Biochemist: The target is a DUF2958 domain-containing protein from Methanothrix.

Target sequence: MSRRFSDLTAKELARLPSLCFDHSRIGEEIIHLHLFNDEKMHWYIAEWGPINKRFFGFYLNKADGIASGFCGLDDILVYERRGTSWTPMVDEDWRPVVAREIPILVEYIKLMIIQPDLT

Starting minibinder: QPPDEVARAKIVYTSDGTPYLHVRTKDRNTMYPARIEDGKLYVRNNGREVVLDEEEVERIGRVYFNPKLGRIRLVQ

Structural biologist: All the structures and outcomes we discuss are model predictions, not experimental measurements.

Biochemist: How does the binder fare with M31Q/N46S?

Structural biologist: It ranks lower, so the start remains the incumbent. M31, in the binder's third strand, pairs its backbone with target I66 and rests its side chain against I66, Y108, L111 and M112. Glutamine keeps the pairing but loses the packing with I66 and M112, and binder Y20 lets go of target Y108. In a binder loop, S46 retains the backbone hydrogen bond to target D64. A polar amide in a hydrophobic patch is the likelier problem, though the mutations are not separated.

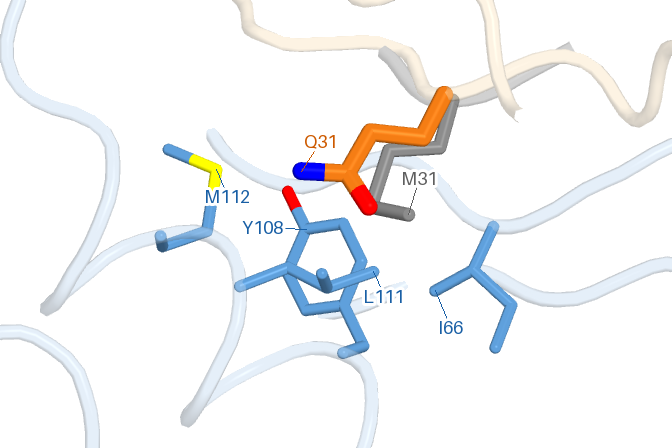
M31Q, with the old side chain in gray, the new one in orange, and target I66, Y108, L111 and M112 in blue. Each close-up shows one of several predicted models, with close polar atoms joined by dashes; the text goes by what most predictions agree on, which may be fewer bonds.

Biochemist: What about K10M, in the first strand?

Structural biologist: The predicted effect is negative. The lysine forms a salt bridge with target D117, whereas methionine lies against target Q115 and P116. Binder H22 and R44 also lose contacts with target L118 and A63, respectively. The new packing apparently fails to make up for these losses.

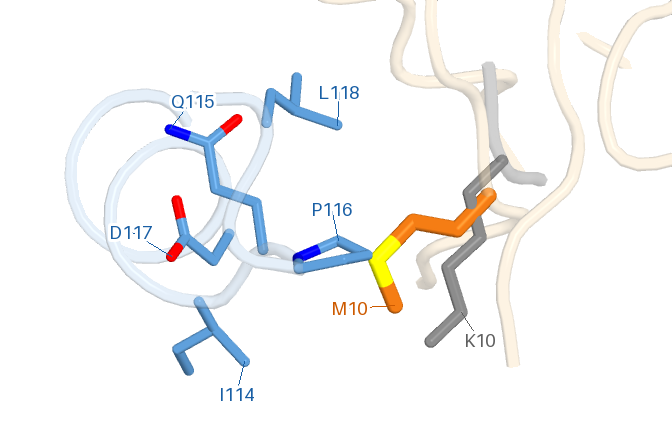
K10M beside target residues I114 through L118.

Biochemist: And E5R/M31L?

Structural biologist: That mutant is predicted to be neutral and is not kept. Binder position 5, in the first strand, makes no lasting target contact as either glutamate or arginine. Leucine at 31 preserves methionine's backbone pairing and hydrophobic partners, as befits a conservative exchange.

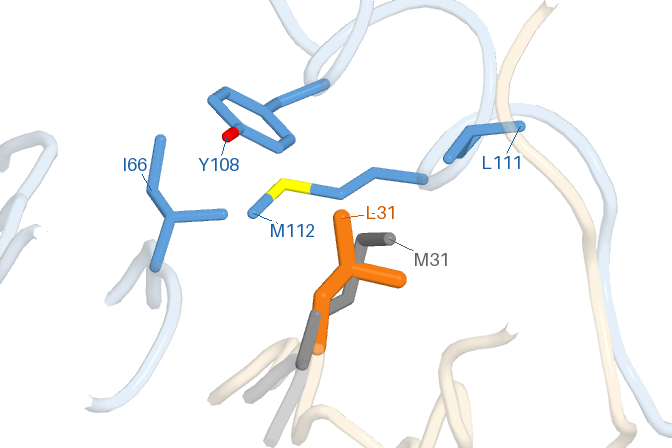
M31L among target I66, Y108, L111 and M112.

Biochemist: What does D27L do?

Structural biologist: The ranking is essentially unchanged, and aspartate stays. This binder loop residue lies against target F70 and hydrogen-bonds to it, backbone to backbone. Leucine does both as well, which may explain the tolerance: a main-chain bond needs no particular side chain.

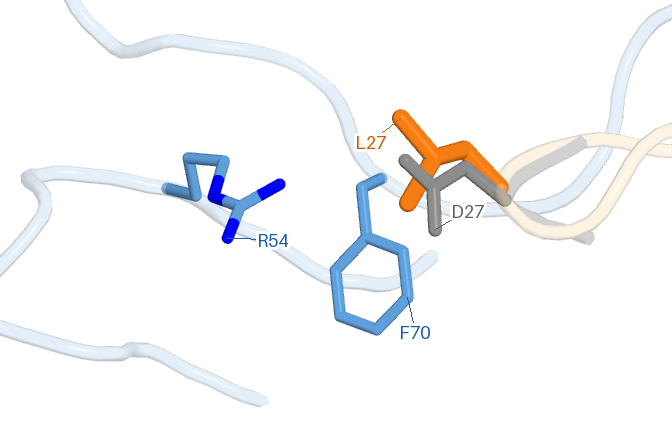
D27L with target R54 and F70.

Biochemist: How does M31L do alone?

Structural biologist: It ranks higher and becomes the incumbent. Leucine keeps the backbone bond to target I66 and still meets Y108, L111 and M112 on the target helix. Binder N29 gains a hydrogen bond to target S68, while contacts with target L118 and A63 thin out. Leucine suits a greasy patch, but the contacts don't clearly explain why it helps here and not alongside E5R.

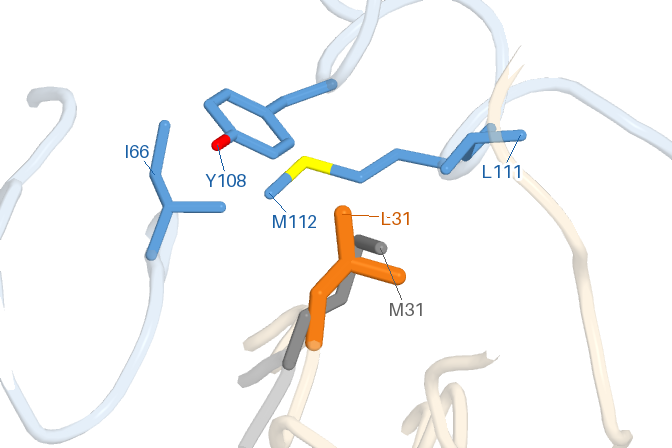
M31L with target I66 and helix residues Y108, L111 and M112.

Biochemist: With L31 in place, what is the effect of P33N?

Structural biologist: It is predicted to be neutral, so proline stays. In the binder's third strand, P33 rests against target D64 and G65. Asparagine pairs its backbone with D64 and hydrogen-bonds to the main chain of target K62 and A63. Meanwhile binder N29 loses its newly gained bond to target S68, which might offset those additions.

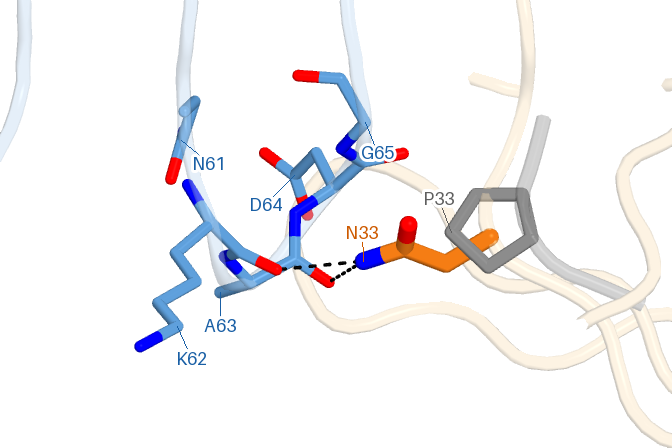
P33N beside target residues N61 through G65.

Biochemist: And P33E/V75R?

Structural biologist: The modelled interface deteriorates sharply. Glutamate gives up proline's contacts with target D64 and G65 and finds no steady replacement. Binder position 75, in a loop, has no regular partner before or after. I suspect repulsion between the glutamate and D64, but V75R could contribute.

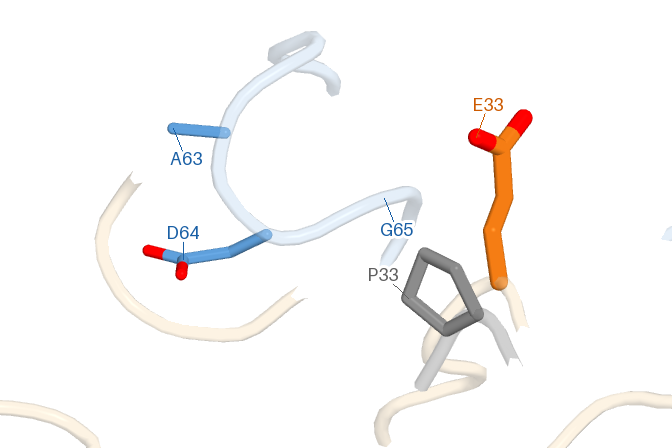
P33E with target A63, D64 and G65.

Biochemist: What happens with R44I, in the fifth strand?

Structural biologist: It ranks level with the incumbent, which stays. Arginine and isoleucine both only graze target A63 and D64, so the charge seems to matter little here. Binder R28 loses its bond to the backbone of target F70, without evident cost.

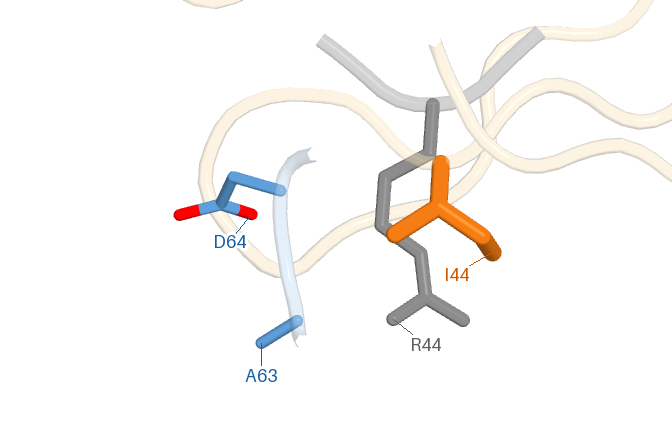
R44I near target A63 and D64.

Biochemist: What about E55D?

Structural biologist: There is no appreciable predicted effect, and the incumbent is unchanged. The mutation shortens an acidic side chain in the binder's helix, and neither version engages the target.

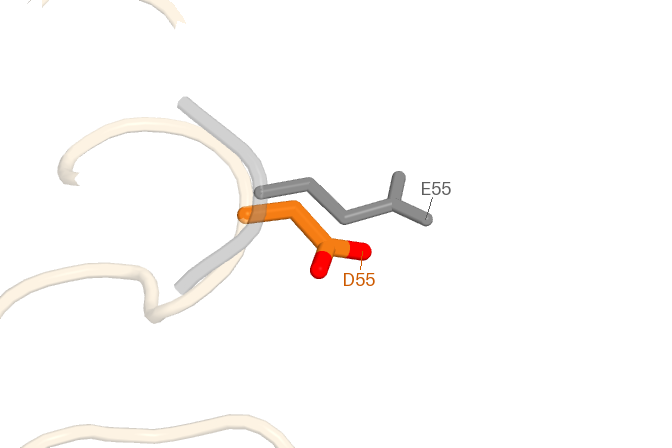
E55D, with no target residue close enough to be drawn.

Biochemist: How does R24S/R28F compare?

Structural biologist: It is predicted to bind worse. R24, in the binder's second strand, only brushes target M112 and Q115, and serine loses even that. R28, in the third strand, hydrogen-bonds to the backbone of target F70, which a phenyl ring cannot do; F28 just skims target S68. That bond also disappears harmlessly with R44I, so it may not be the whole story, and neither mutation can be blamed alone.

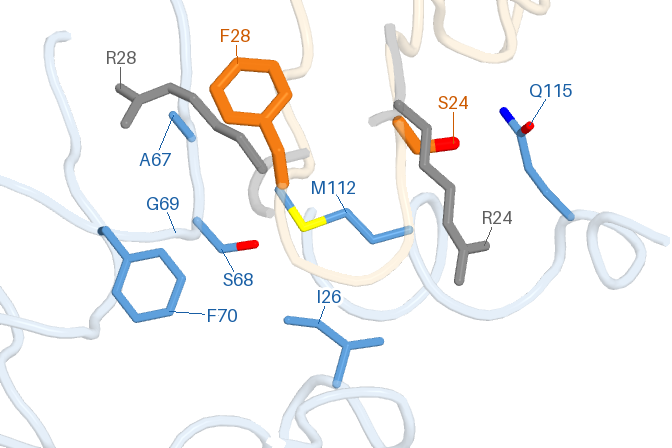
R24S/R28F with target residues including S68, F70, M112 and Q115.

Biochemist: What does R44L give?

Structural biologist: It is predicted to be neutral and is not carried forward. Leucine settles against target A63, which arginine only grazes, and binder R24 picks up a hydrogen bond to the backbone of target M112. Neither addition shows in the ranking. With arginine, isoleucine and leucine all faring alike, this fifth-strand position looks like a tolerant edge of the interface.

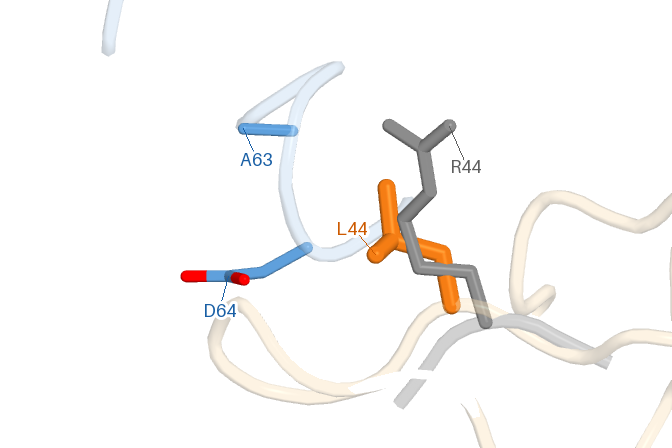
R44L near target A63 and D64.

Biochemist: And T30W, in the third strand?

Structural biologist: That mutation is predicted to be deleterious. Threonine and tryptophan both sit against target A67, so the contacts offer no explanation. Perhaps the bulky fused rings fit this spot awkwardly.

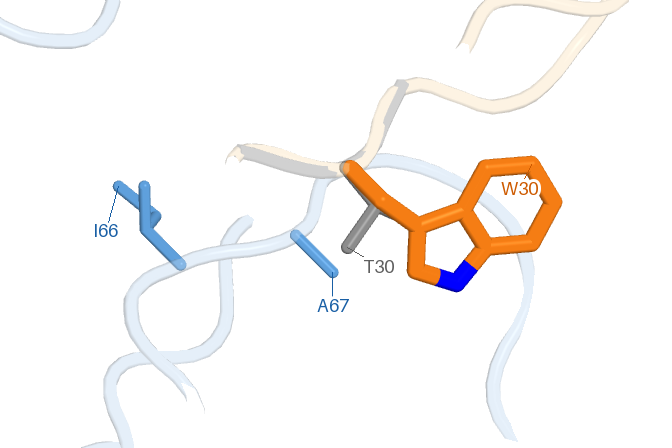
T30W beside target I66 and A67.

Biochemist: Where does K10H/L31N land?

Structural biologist: It ranks far lower. Asparagine at binder position 31 keeps the backbone pairing with target I66, but of leucine's partners on the target helix it holds only L111, losing Y108 and M112. Binder K10 has no lasting partner in this incumbent, while histidine reaches target L118. The two mutations are not separated, but the result echoes the mutant with glutamine at 31. In both, the backbone bond survives and a polar amide covers less of the hydrophobic patch, which suggests that the side chain there needs to be nonpolar.

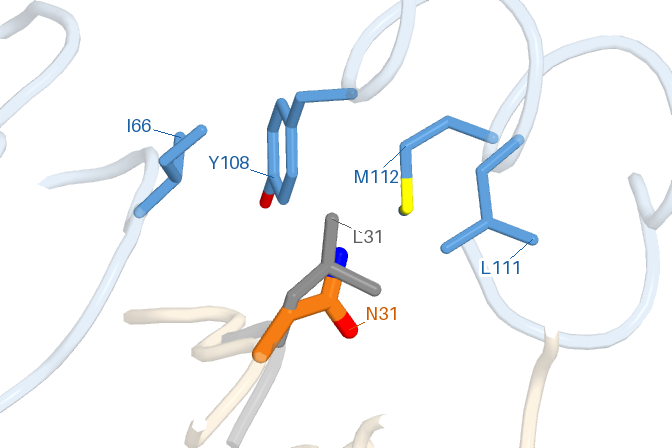
L31N with target I66, Y108, L111 and M112.

Biochemist: What is the effect of K10D?

Structural biologist: The modelled interface deteriorates. Neither lysine nor aspartate holds a steady target contact here, and the only visible loss is the hydrogen bond from binder N29 to target S68, so the contacts explain little. Charge is one possibility. Lysine pairs with target D117 in the starting design, and an acid in its place could be repelled. That would also fit the lower rank of K10M, which removes the positive charge.

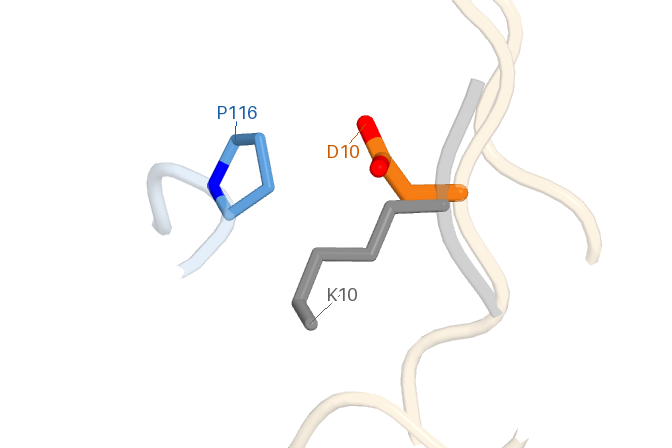
K10D near target P116.

Biochemist: How about S15P/L31M?

Structural biologist: That mutant is predicted to bind better and takes over as the incumbent. S15, in a binder loop, hydrogen-bonds through its backbone to target E107; proline, which has no backbone NH, makes no lasting contact. Nearby, binder Y20 moves its hydrogen bond from target Y108 to E107, binder T14 meets target L111, and binder V12 shifts from L111 to target Q115. Methionine returns to 31 with the same partners as leucine. Proline may stiffen the loop in a useful shape, but it is never tested alone, so the gain belongs to the pair.

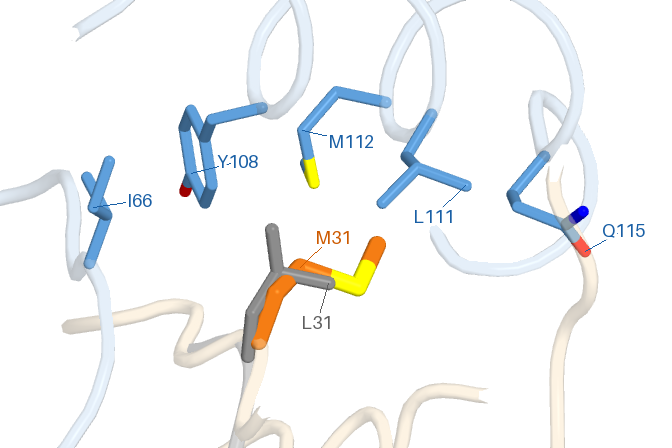
L31M with target I66, Y108, L111, M112 and Q115.

Biochemist: And P33N on this background?

Structural biologist: Here the predicted effect is positive, and the mutation is kept. In this incumbent the binder's proline only skims target D64 and G65. Asparagine lies against D64, pairs with its backbone and hydrogen-bonds to the main chain of target K62 and A63. It brings both a backbone NH and a side-chain amide, well suited to an exposed stretch of main chain. These are the same bonds it makes in the earlier, neutral mutant. They may count for more now because proline is contributing less and the extra bond between binder N29 and target S68 is not being traded away.

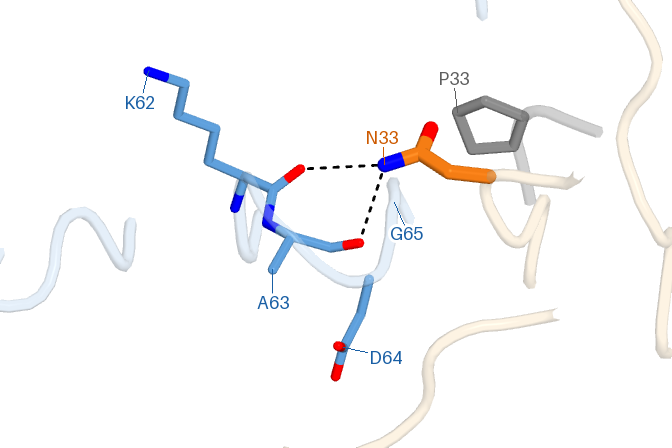
P33N with target K62, A63, D64 and G65.

Biochemist: What happens with T30Y?

Structural biologist: The modelled interface improves, making this the new incumbent. Tyrosine rests on target A67 just as threonine does, and the differences appear elsewhere. Binder R28 now lies against target S68 and C71 and hydrogen-bonds to the backbone of F70, although binder R24 loses a salt bridge with target D117 and binder N29 a bond to target Y108. Tyrosine may help seat this end of the strand. Since tryptophan ranks lower on an earlier background, the benefit is unlikely to come from aromatic bulk alone.

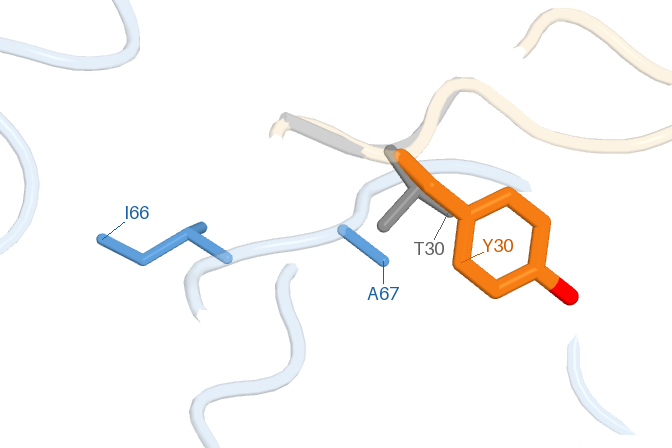
T30Y beside target I66 and A67.

Biochemist: And its neighbour, N29L?

Structural biologist: It is predicted to be strongly deleterious, so asparagine stays. Both residues pair their backbone with target S68 and touch target M112, and the contacts therefore don't account for the drop. The amide may support the local shape of the binder, or its fit against the target strand, in a way that leucine cannot.

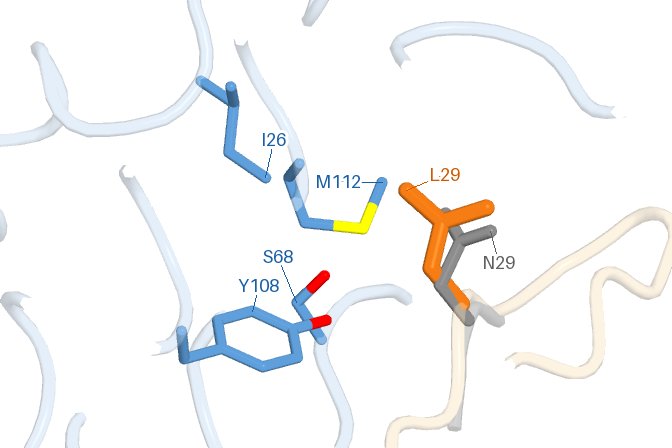
N29L with target I26, S68, Y108 and M112.

Biochemist: Which design comes out on top?

Structural biologist: The one carrying S15P/T30Y/P33N, with methionine back at 31. It ranks far higher than the start, and its interface is predicted with confidence.

Final sequence: QPPDEVARAKIVYTPDGTPYLHVRTKDRNYMYNARIEDGKLYVRNNGREVVLDEEEVERIGRVYFNPKLGRIRLVQ

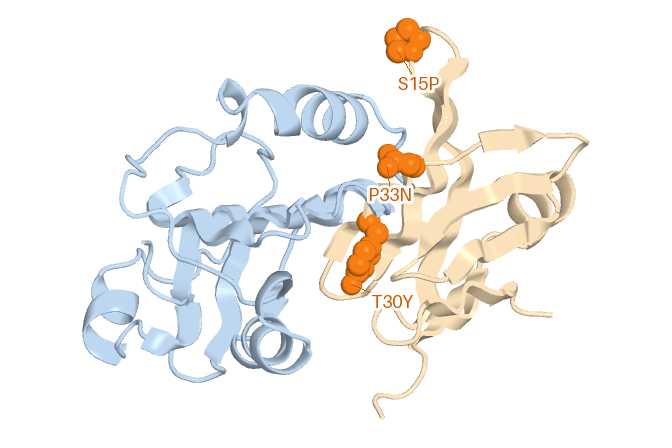
The whole final complex, with the target in pale blue, the binder in pale orange, and the side chains that differ from the start as orange spheres.

Biochemist: So what does this target want from a binder?

Structural biologist: The predictions favor a binder that runs alongside the target's strand, with binder positions 27, 29, 31 and 33 pairing their backbones with target F70, S68, I66 and D64, respectively. Position 31 does best with a hydrophobic side chain, methionine or leucine, reaching Y108, L111 and M112 on the target helix. Asparagine is favored at 29 and, depending on the background, at 33, where it bonds to the main chain of the target loop. Tyrosine suits position 30, over target A67, with binder R28 lying along target S68 through C71. Binder T14 and Y20 hold target E107 and L111, with proline at 15 in the best design, and lysine is preferred at 10, near the target's C-terminal tail.

The predictions argue against leucine at 29, tryptophan at 30, and methionine or aspartate at 10. Polar amides at 31, glutamate at 33 and replacing both R24 and R28 also look unfavorable, though that evidence comes only from double mutants. The substitutions tried at binder positions 27, 44 and 55 make little predicted difference, so those side chains appear freer to vary.